Scientist: The target is a clan AA aspartic protease from Bacteroidota, possibly just one domain of it: MVTTIPFKILTIDAEGYHLTIKIRINGKFANVIIDTGASKTVFDLKKIEKYVTQKKFDKHEKLSTGLGSNKMKSQTTTLKKILIGDVEIINYTTVLLDLSHVNKSYELIGLSPIEGVLGSDILLKYKAVIDFEKKILKLKHKKAYSAAK

The starting design is a 76-residue minibinder: GYEFTEDAAYYLHKFRKPLGAEDQPFVYNEDTKIATIRVRGYKLQIFYISDELAEFTFTNKKGNSVSFKDPVRKLN

Folding the sequences together gives this model.
């Protein structure tokens, strides 16, 4: 099955632009950048709090039962459901980064803040096609019976 | 060279890419300890305060800036 999600092109300069889409995280809207140059999907460390009502799982907590070394690693959290068009991603463990400095710099150039970045891990998994002519992101997804043919 | 945190590395990636398609290297001034990229009126700077701390500054076309400090690690 193929789902299509409209994206906006925000031109920063004659040669620079962002592609943004709206997604849902646990039922609430989030603004994210499509970034093929990002190897991992990431969400903002502070903004993610409005999408998580309870701490589900922290990889740091699991490893802290006698080891302090993981206190230096990037934080992660598990999101119950990410919805991108018709694609449902269940129990996604996302990397969290502090994007506040990105968002402050975006404000300086007139860009809306972002909650995250949709990276190559998800784009590749769902065989993404970015159609600049139609301004859509296409994702291929598998429903329980969609692979019958 | 220096190693950056994932936060700072992502920040640098996010601003170099949308300001232009070119992969422009930083120009480093050893006397000031400032590495600079200038692209069409925008400026991105890294000031190496010490071997373990740097200040990252973005300046828009109007000359307004935002800065933040982040740990770094000098590589030998």
């Amino acid at each position: 099955m193929v789902t299509t999600i409209p994206f906006k092109i925000l031109t920063i300069d004659a040669e620079g632009y962002h592609l943004t889409i709206k997604i849902r995280i646990n039922g609430k809207f989030a603004n994210v950048i499509i970034d093929t140059g990002a190897s991992k999907t990431v969400f903002d460390l502070k903004k993610i709090e409005k999408y998580v009502t309870q701490k589900k799982f922290d990889k740091h907590e699991k490893l802290s039962t006698g080891l302090g070394s993981n206190k230096m690693k990037s934080q992660t959290t598990t999101l119950k459901k990410i919805l991108i068009g018709d694609v449902e991603i269940i129990n996604y463990t996302t990397v969290l980064l502090d994007l506040s400095h990105v968002n402050k710099s975006y404000e300086l150039i007139g860009l809306s803040p972002i909650e995250g970045v949709l990276g190559s891990d998800i784009l590749l998994k769902y065989k993404a096609v970015i159609d600049f002519e139609k301004k859509i992101l296409k994702l291929k997804h598998k429903k329980a019976y969609s692979a019958a043919k | 060279g220096y190693e950056f945190t994932e936060d700072a590395a992502y920040y640098l990636h996010k601003f170099r890419k949308p300001l232009g398609a070119e992969d422009q290297p930083f120009v480093y001034n050893e006397d000031t300890k400032i590495a600079t990229i200038r692209v069409r009126g925008y400026k991105l700077q890294i000031f190496y305060i010490s071997d373990e701390l740097a200040e990252f500054t973005f300046t828009n076309k109007k000359g307004n800036s935002v800065s933040f400090k982040d740990p770094v690690r000098k590589l030998n």

How does it sit on the target?

Colleague: All the structures and outcomes here are computed predictions, not measurements. The binder lays its first helix across the target, with Tyr10, Tyr11 and Phe15 against a surface that includes target Leu97, Val102, Tyr106 and Val117. Binder His13 and Lys14 reach target Asp35. The binder's strands cover the target helix running through His101 and Ile109, while binder Arg40 and Lys61 form salt bridges to target Asp13.

Scientist: Does the substitution Tyr42Gly improve or worsen binding?

Colleague: It's predicted to worsen it. Tyr42, on the binder's fourth strand, rests against target Ile109. Glycine makes no lasting contact, and the binder adopts a different pose. Removing the ring probably costs hydrophobic contact and may loosen the strand. The starting design remains the incumbent, the best so far, on which each candidate is built and against which it is judged.

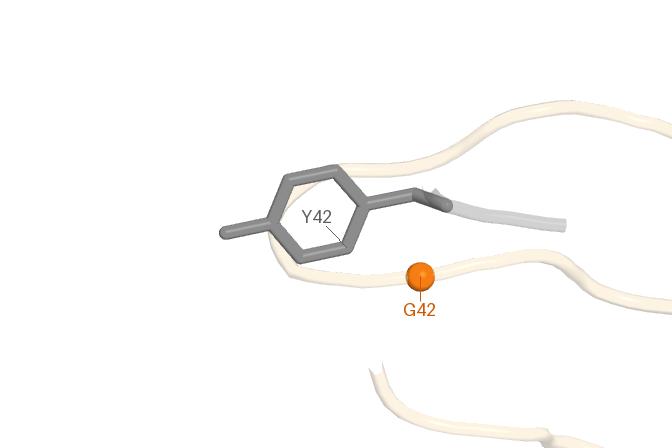
Tyr42Gly, with the old binder laid onto the new pose, the old side chain gray and the new residue orange; target residues, blue in close-ups, are too distant to appear. The close-ups each come from a single predicted structure, whose polar contacts are dashed; only those that persist from model to model count as bonds in the text.

Scientist: Should Leu19Arg go into the affinity-maturation round?

Colleague: No, it's expected to undermine binding severely. Leu19, in the binder's first helix, only grazes target Ile12, yet with arginine the binder has no reliable placement. A long, charged side chain may be hard to accommodate there, but so slight a contact doesn't explain the loss.

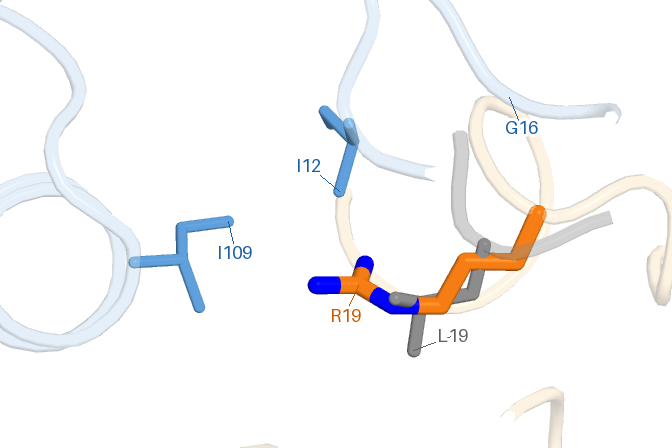
Leu19Arg, laid onto the earlier design's pose, with target Ile12, Gly16 and Ile109.

Scientist: How does Lys14Leu change affinity?

Colleague: It raises predicted affinity greatly. In the binder's helix, lysine touches target Val102 and forms a salt bridge with Asp35. Leucine gives up the bridge, nestles against target Val102 and Val117, and makes a backbone hydrogen bond to target Tyr106. Nearby contacts shift too, with binder Glu6 gaining target Leu97. I infer that this largely hydrophobic site suits leucine better than a charge that must shed water to enter. This candidate becomes the incumbent.

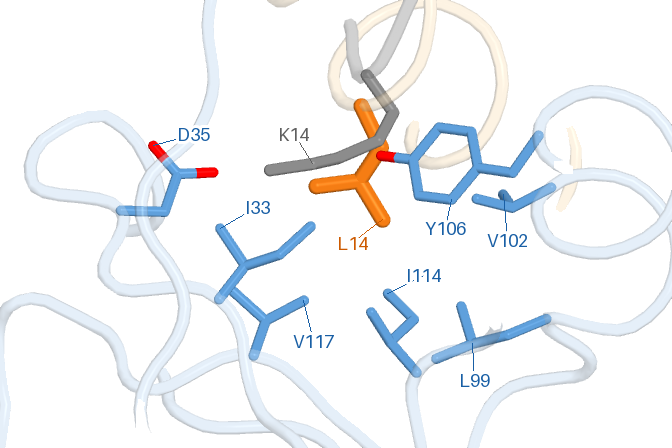
Lys14Leu among target residues including Asp35, Val102, Tyr106 and Val117.

Scientist: Is the Phe15His variant a stronger binder?

Colleague: No, it's modelled as far weaker. Phe15, next along the binder's helix, lies against target Ser105, Tyr106 and Ile109. Histidine offers only a hydrogen bond to that serine, apparently a poor exchange for broad nonpolar contact.

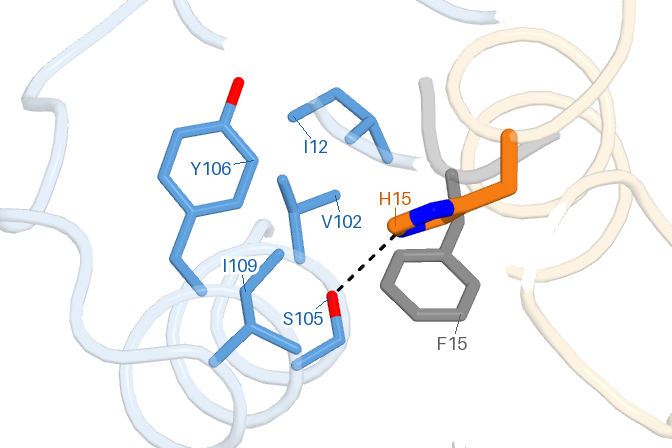
Phe15His beside target Val102, Ser105, Tyr106 and Ile109.

Scientist: Is Glu6Gly + Phe58Ile likely to strengthen binding?

Colleague: No, predicted binding falls sharply, and no dependable pose emerges. In the binder's helix, Glu6 forms a salt bridge to target Lys40, hydrogen-bonds to Ser74 and touches Leu97. Phe58, on the binder's fifth strand, covers target Leu108 and Ile109. Glycine removes the acid and may destabilize the helix, while isoleucine has less reach than the ring. Either or both could be responsible.

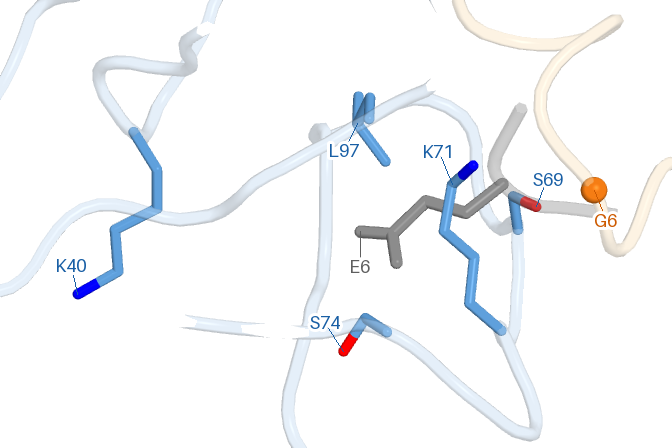
Glu6Gly with target Lys40, Ser74 and Leu97.

Scientist: Does Asp7Met make this a better binder?

Colleague: No, a much worse one in the prediction. Asp7, early in the binder's helix, hydrogen-bonds to the backbone of target Asp98. With methionine, the binder's placement becomes uncertain. That short polar link may position the helix in a way methionine cannot.

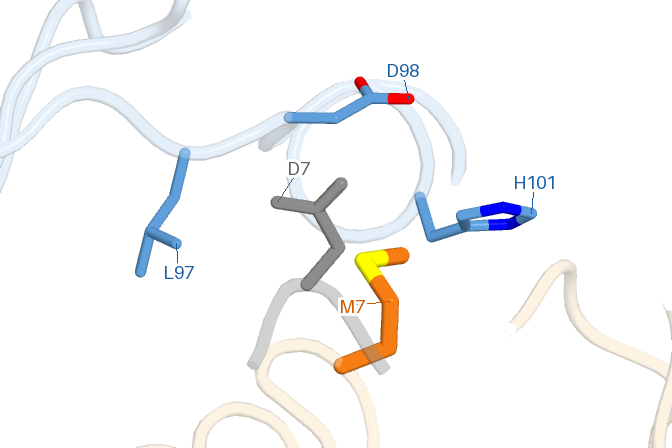
Asp7Met near target Leu97, Asp98 and His101.

Scientist: Can you tell me whether His13Met improves or worsens binding?

Colleague: Neither; the prediction looks neutral. From the binder's helix, His13 hydrogen-bonds to target Asp35 and touches Gly37, whereas methionine just brushes that aspartate. The hydrogen bond seems dispensable, but a tie leaves the incumbent in place.

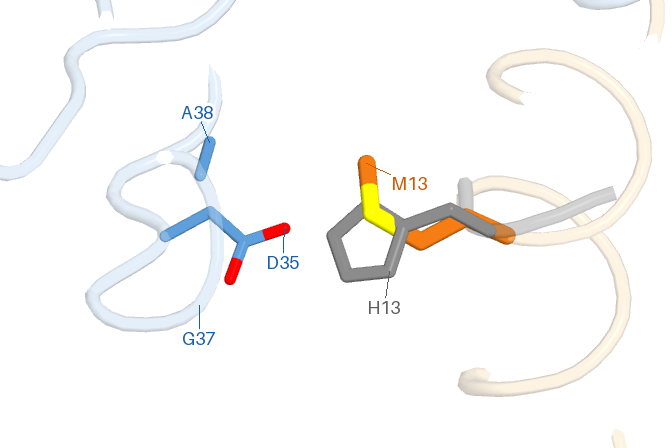
His13Met with target Asp35, Gly37 and Ala38.

Scientist: Should Phe4Leu go into the maturation round?

Colleague: It's optional, since computed binding seems unaffected. Phe4 sits in a binder loop and scarcely reaches target Met72, and leucine holds no steady contact. Binder Lys17 picks up target Tyr17 without evident benefit. The substitution isn't carried forward.

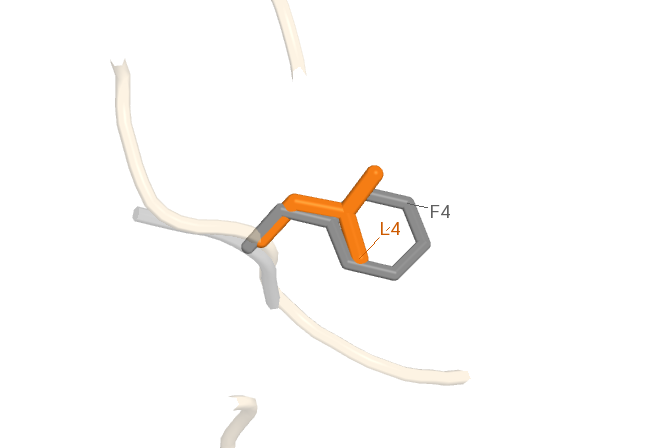
Phe4Leu, with no target residue near enough to be drawn.

Scientist: What does Lys17Val do to affinity?

Colleague: It's predicted to lower it greatly. Lys17, in the binder's helix, forms a salt bridge with target Asp35, and the valine candidate has no trustworthy pose. Valine is nonpolar and branches close to the backbone, so it may suit neither the polar surroundings nor the helix. The lost bridge need not be the cause.

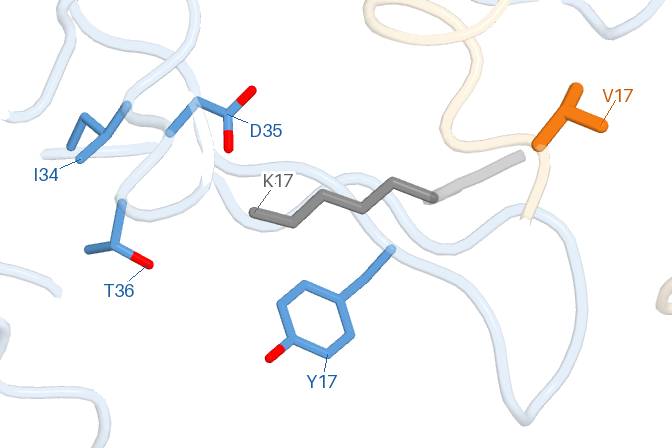
Lys17Val, laid onto the earlier design's pose, with target Tyr17, Ile34, Asp35 and Thr36.

Scientist: Is the Thr5Ile + Asn64Ser variant a stronger binder?

Colleague: No, it's expected to be much weaker. Thr5, in a binder loop, leans on target Met72, while isoleucine only skims target Ser69 and Lys71. On the binder's sixth strand, position 64 hardly meets target Leu108 either way. Binder Asp7 also ends up near the like charge of target Asp98, and binder Leu14 loses its hydrogen bond to target Tyr106. These shifts neither clearly explain so large a drop nor single out one substitution.

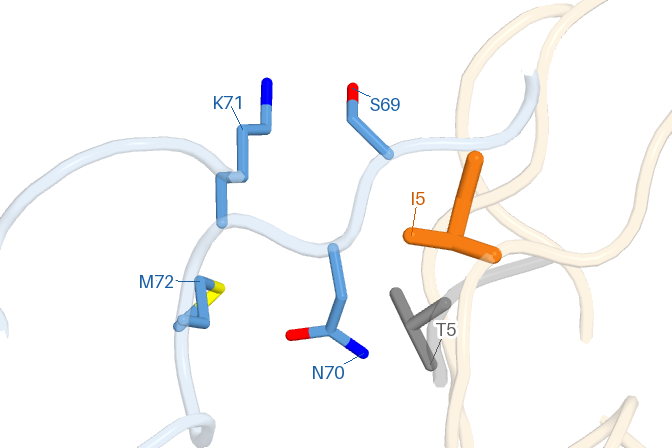
Thr5Ile beside target Ser69, Asn70, Lys71 and Met72.

Scientist: Is Pro18Ile likely to strengthen binding?

Colleague: Yes, according to the prediction. In the binder's helix, proline touches target Tyr106 and Leu111. Isoleucine reaches target Tyr17, His18, Ile109 and Leu111, and binder Leu14 gains target His18 while losing its bond to Tyr106. The larger hydrophobic side chain probably fills this space better, and replacing proline may also ease the helix. This is the new incumbent, carrying Lys14Leu + Pro18Ile.

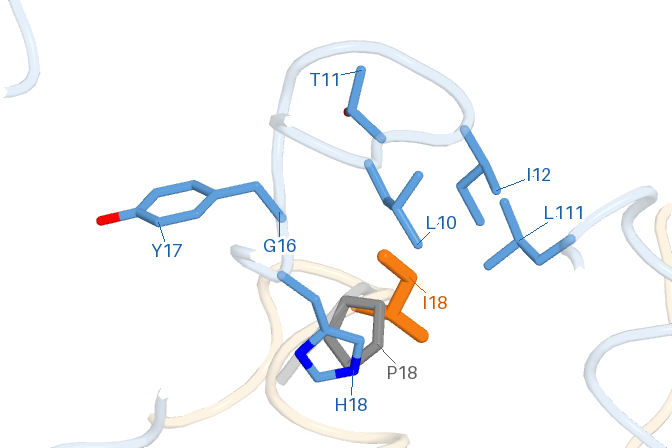
Pro18Ile among target residues including Ile12, Tyr17, His18 and Leu111.

Scientist: Does Tyr11Trp make it a better binder?

Colleague: No, it's modelled as about the same, so tyrosine stays. From the binder's helix, both rings contact target His101 and Val102 and hydrogen-bond to Ser105. Tryptophan seems to do much the same job, gaining nothing from its bulk.

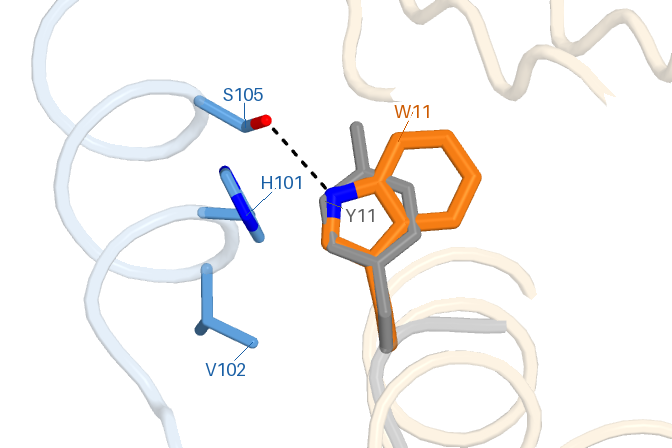
Tyr11Trp with target His101, Val102 and Ser105.

Scientist: Does Tyr10Trp improve or worsen binding?

Colleague: Neither, as computed. At this position in the binder's helix, either ring lies against target Ala38, Val42, Leu97 and Val117, so the patch appears to accept both. Binder Thr5 loses target Met72 and binder Lys17 loses its salt bridge, with no evident net cost. The incumbent stands.

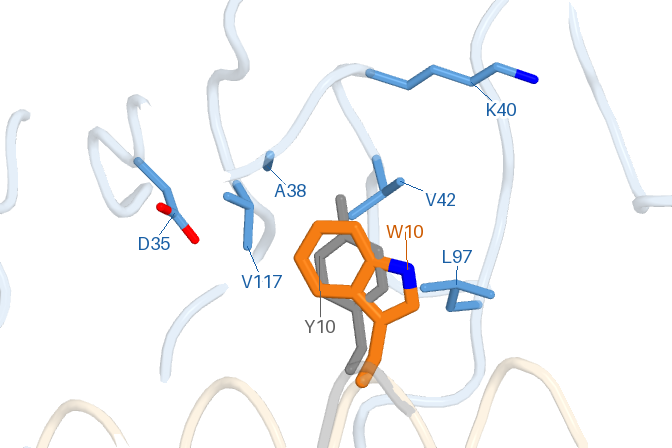
Tyr10Trp against target Ala38, Val42, Leu97 and Val117.

Scientist: Should Tyr10Val + Tyr11Gln go into the maturation round?

Colleague: No, the pair is predicted to undermine binding. Of the patch that binder Tyr10 covers, valine retains only target Leu97. Glutamine still touches target His101 and Val102, and exchanges the hydrogen bond to Ser105 for bonds to the target backbone. Lost aromatic surface is a plausible cause, though I can't divide it between the two positions.

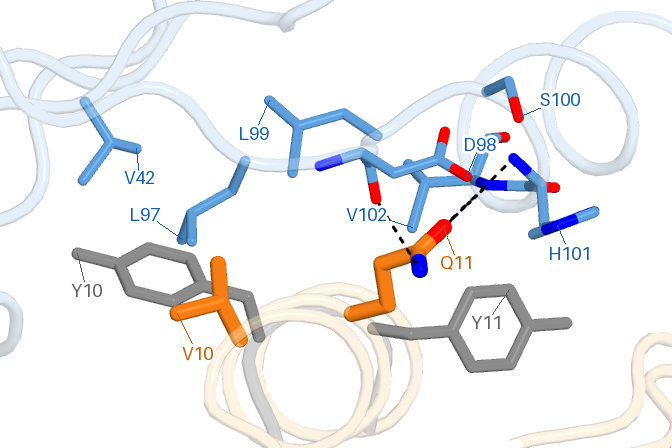
Tyr10Val + Tyr11Gln with target Val42, Leu97, Asp98, His101 and Val102.

Scientist: How does Asn60Asp + Phe68Leu change affinity?

Colleague: It lowers the expected affinity. Asn60, on the binder's fifth strand, hydrogen-bonds to the backbone of target Leu108. Aspartate keeps contact but loses the bond, probably because it lacks the amide donor. On the binder's sixth strand, Leu68 touches target His101 as phenylalanine does. Binder Lys17 also loses its salt bridge. The added charge, the smaller side chain or both may matter.

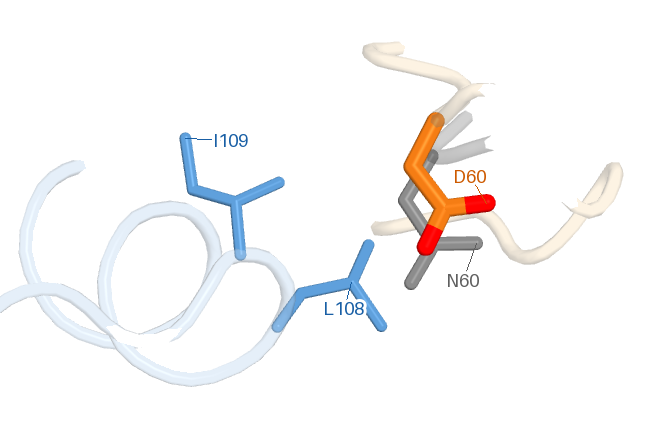
Asn60Asp beside target Leu108 and Ile109.

Scientist: Is the Lys17Asn variant a stronger binder?

Colleague: No, it's predicted to bind about as well, and lysine stays. Binder Lys17 has a salt bridge to target Asp35, contact with His18 and a backbone hydrogen bond to Tyr17. Asparagine only brushes these, so the bridge looks unnecessary here. Valine's trouble may lie in its shape or lack of polarity, although that candidate also has proline at binder position 18.

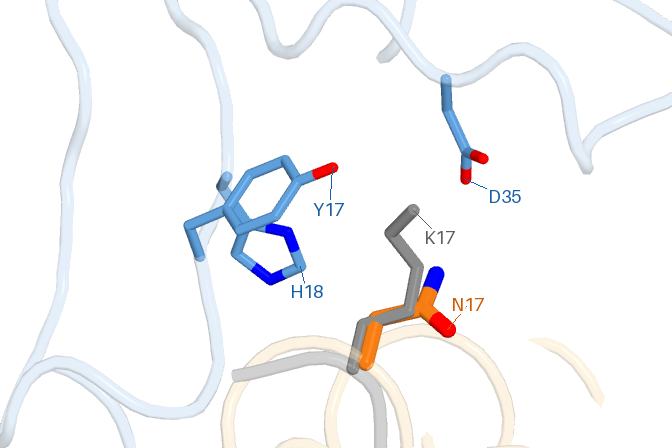
Lys17Asn with target Tyr17, His18 and Asp35.

Scientist: Is Arg40His + Asn60Tyr likely to strengthen binding?

Colleague: No, the prediction is neutral. Arg40, in a binder loop, lies along target Asp13 and Glu15 and forms a salt bridge with the former; histidine touches target Ala14 instead. Binder Tyr60 trades the hydrogen bond to the target backbone for contact with target Leu108 and Ile109. New hydrogen bonds from binder Ile18 and Tyr42 may help offset the losses. Neither substitution is kept.

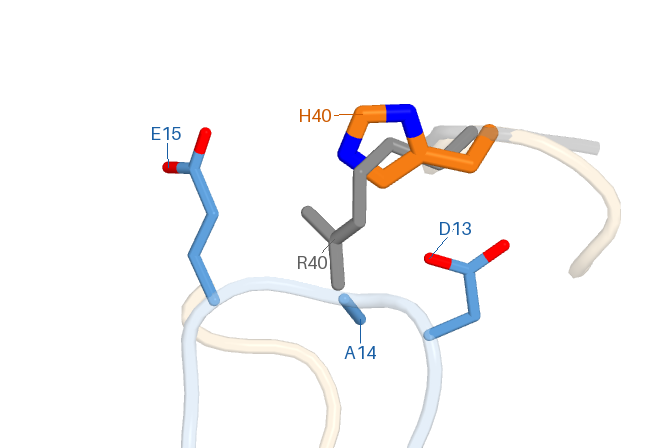
Arg40His near target Asp13, Ala14 and Glu15.

Scientist: Does Phe4Tyr + Phe15Met make this a better binder?

Colleague: Yes, it's predicted to, and both are carried forward. Binder Tyr4 has no steady contact where phenylalanine grazes target Met72. Binder Met15 keeps target Ser105 and Tyr106 but lets go of Val102, and binder Asp7 no longer sits close to the charge of target Asp98. Flexible methionine may preserve the nonpolar fit that histidine loses. Still, the contacts don't clearly explain the gain, and neither substitution can take the credit alone.

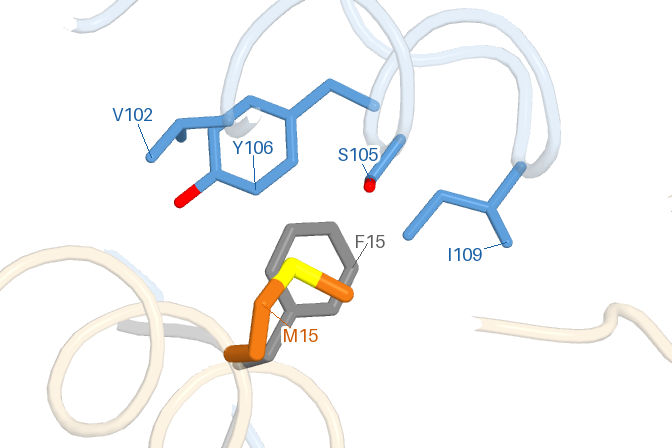
Phe15Met with target Val102, Ser105, Tyr106 and Ile109.

Scientist: Which design is best overall?

Colleague: The one carrying Phe4Tyr + Lys14Leu + Phe15Met + Pro18Ile. Its interface is modelled with confidence, and it's predicted to bind far better than the start.

Its sequence is: GYEYTEDAAYYLHLMRKILGAEDQPFVYNEDTKIATIRVRGYKLQIFYISDELAEFTFTNKKGNSVSFKDPVRKLN

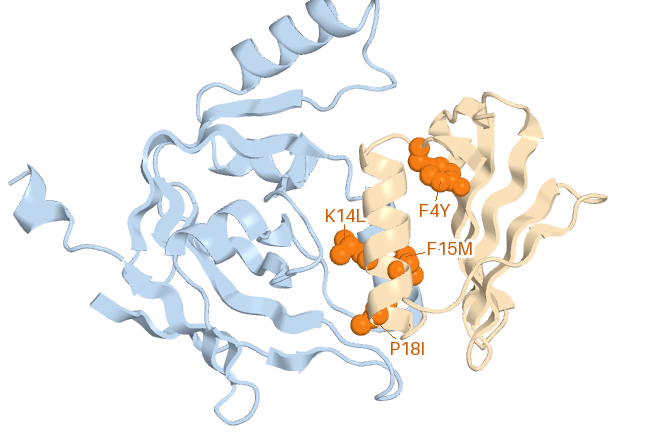
The whole final complex, with the target pale blue, the binder pale orange and side chains that differ from the start as orange spheres.

Scientist: So what does this target want from a binder?

Colleague: The predictions favor a helix with a hydrophobic face: leucine at binder position 14 against target Val102 and Val117, and isoleucine at binder position 18 against target Tyr17, His18, Ile109 and Leu111. On the binder, they also favor tyrosine or tryptophan at 10 and 11, a nonpolar side chain at 15, and aspartate at 7 to engage the target backbone. Binder Tyr42 is worth keeping against target Ile109. So, probably, are binder Glu6 and Phe58, though their evidence comes from a paired change.

They disfavor stripping the ring from binder position 42, shrinking 10 and 11 together, and placing methionine at 7, histidine at 15, valine at 17 or arginine at 19. The pairs Thr5Ile + Asn64Ser and Asn60Asp + Phe68Leu also fare poorly. Individual polar links to target Asp35 appear expendable, so the predictions favor filling the neighboring hydrophobic site over preserving every bond to that charge.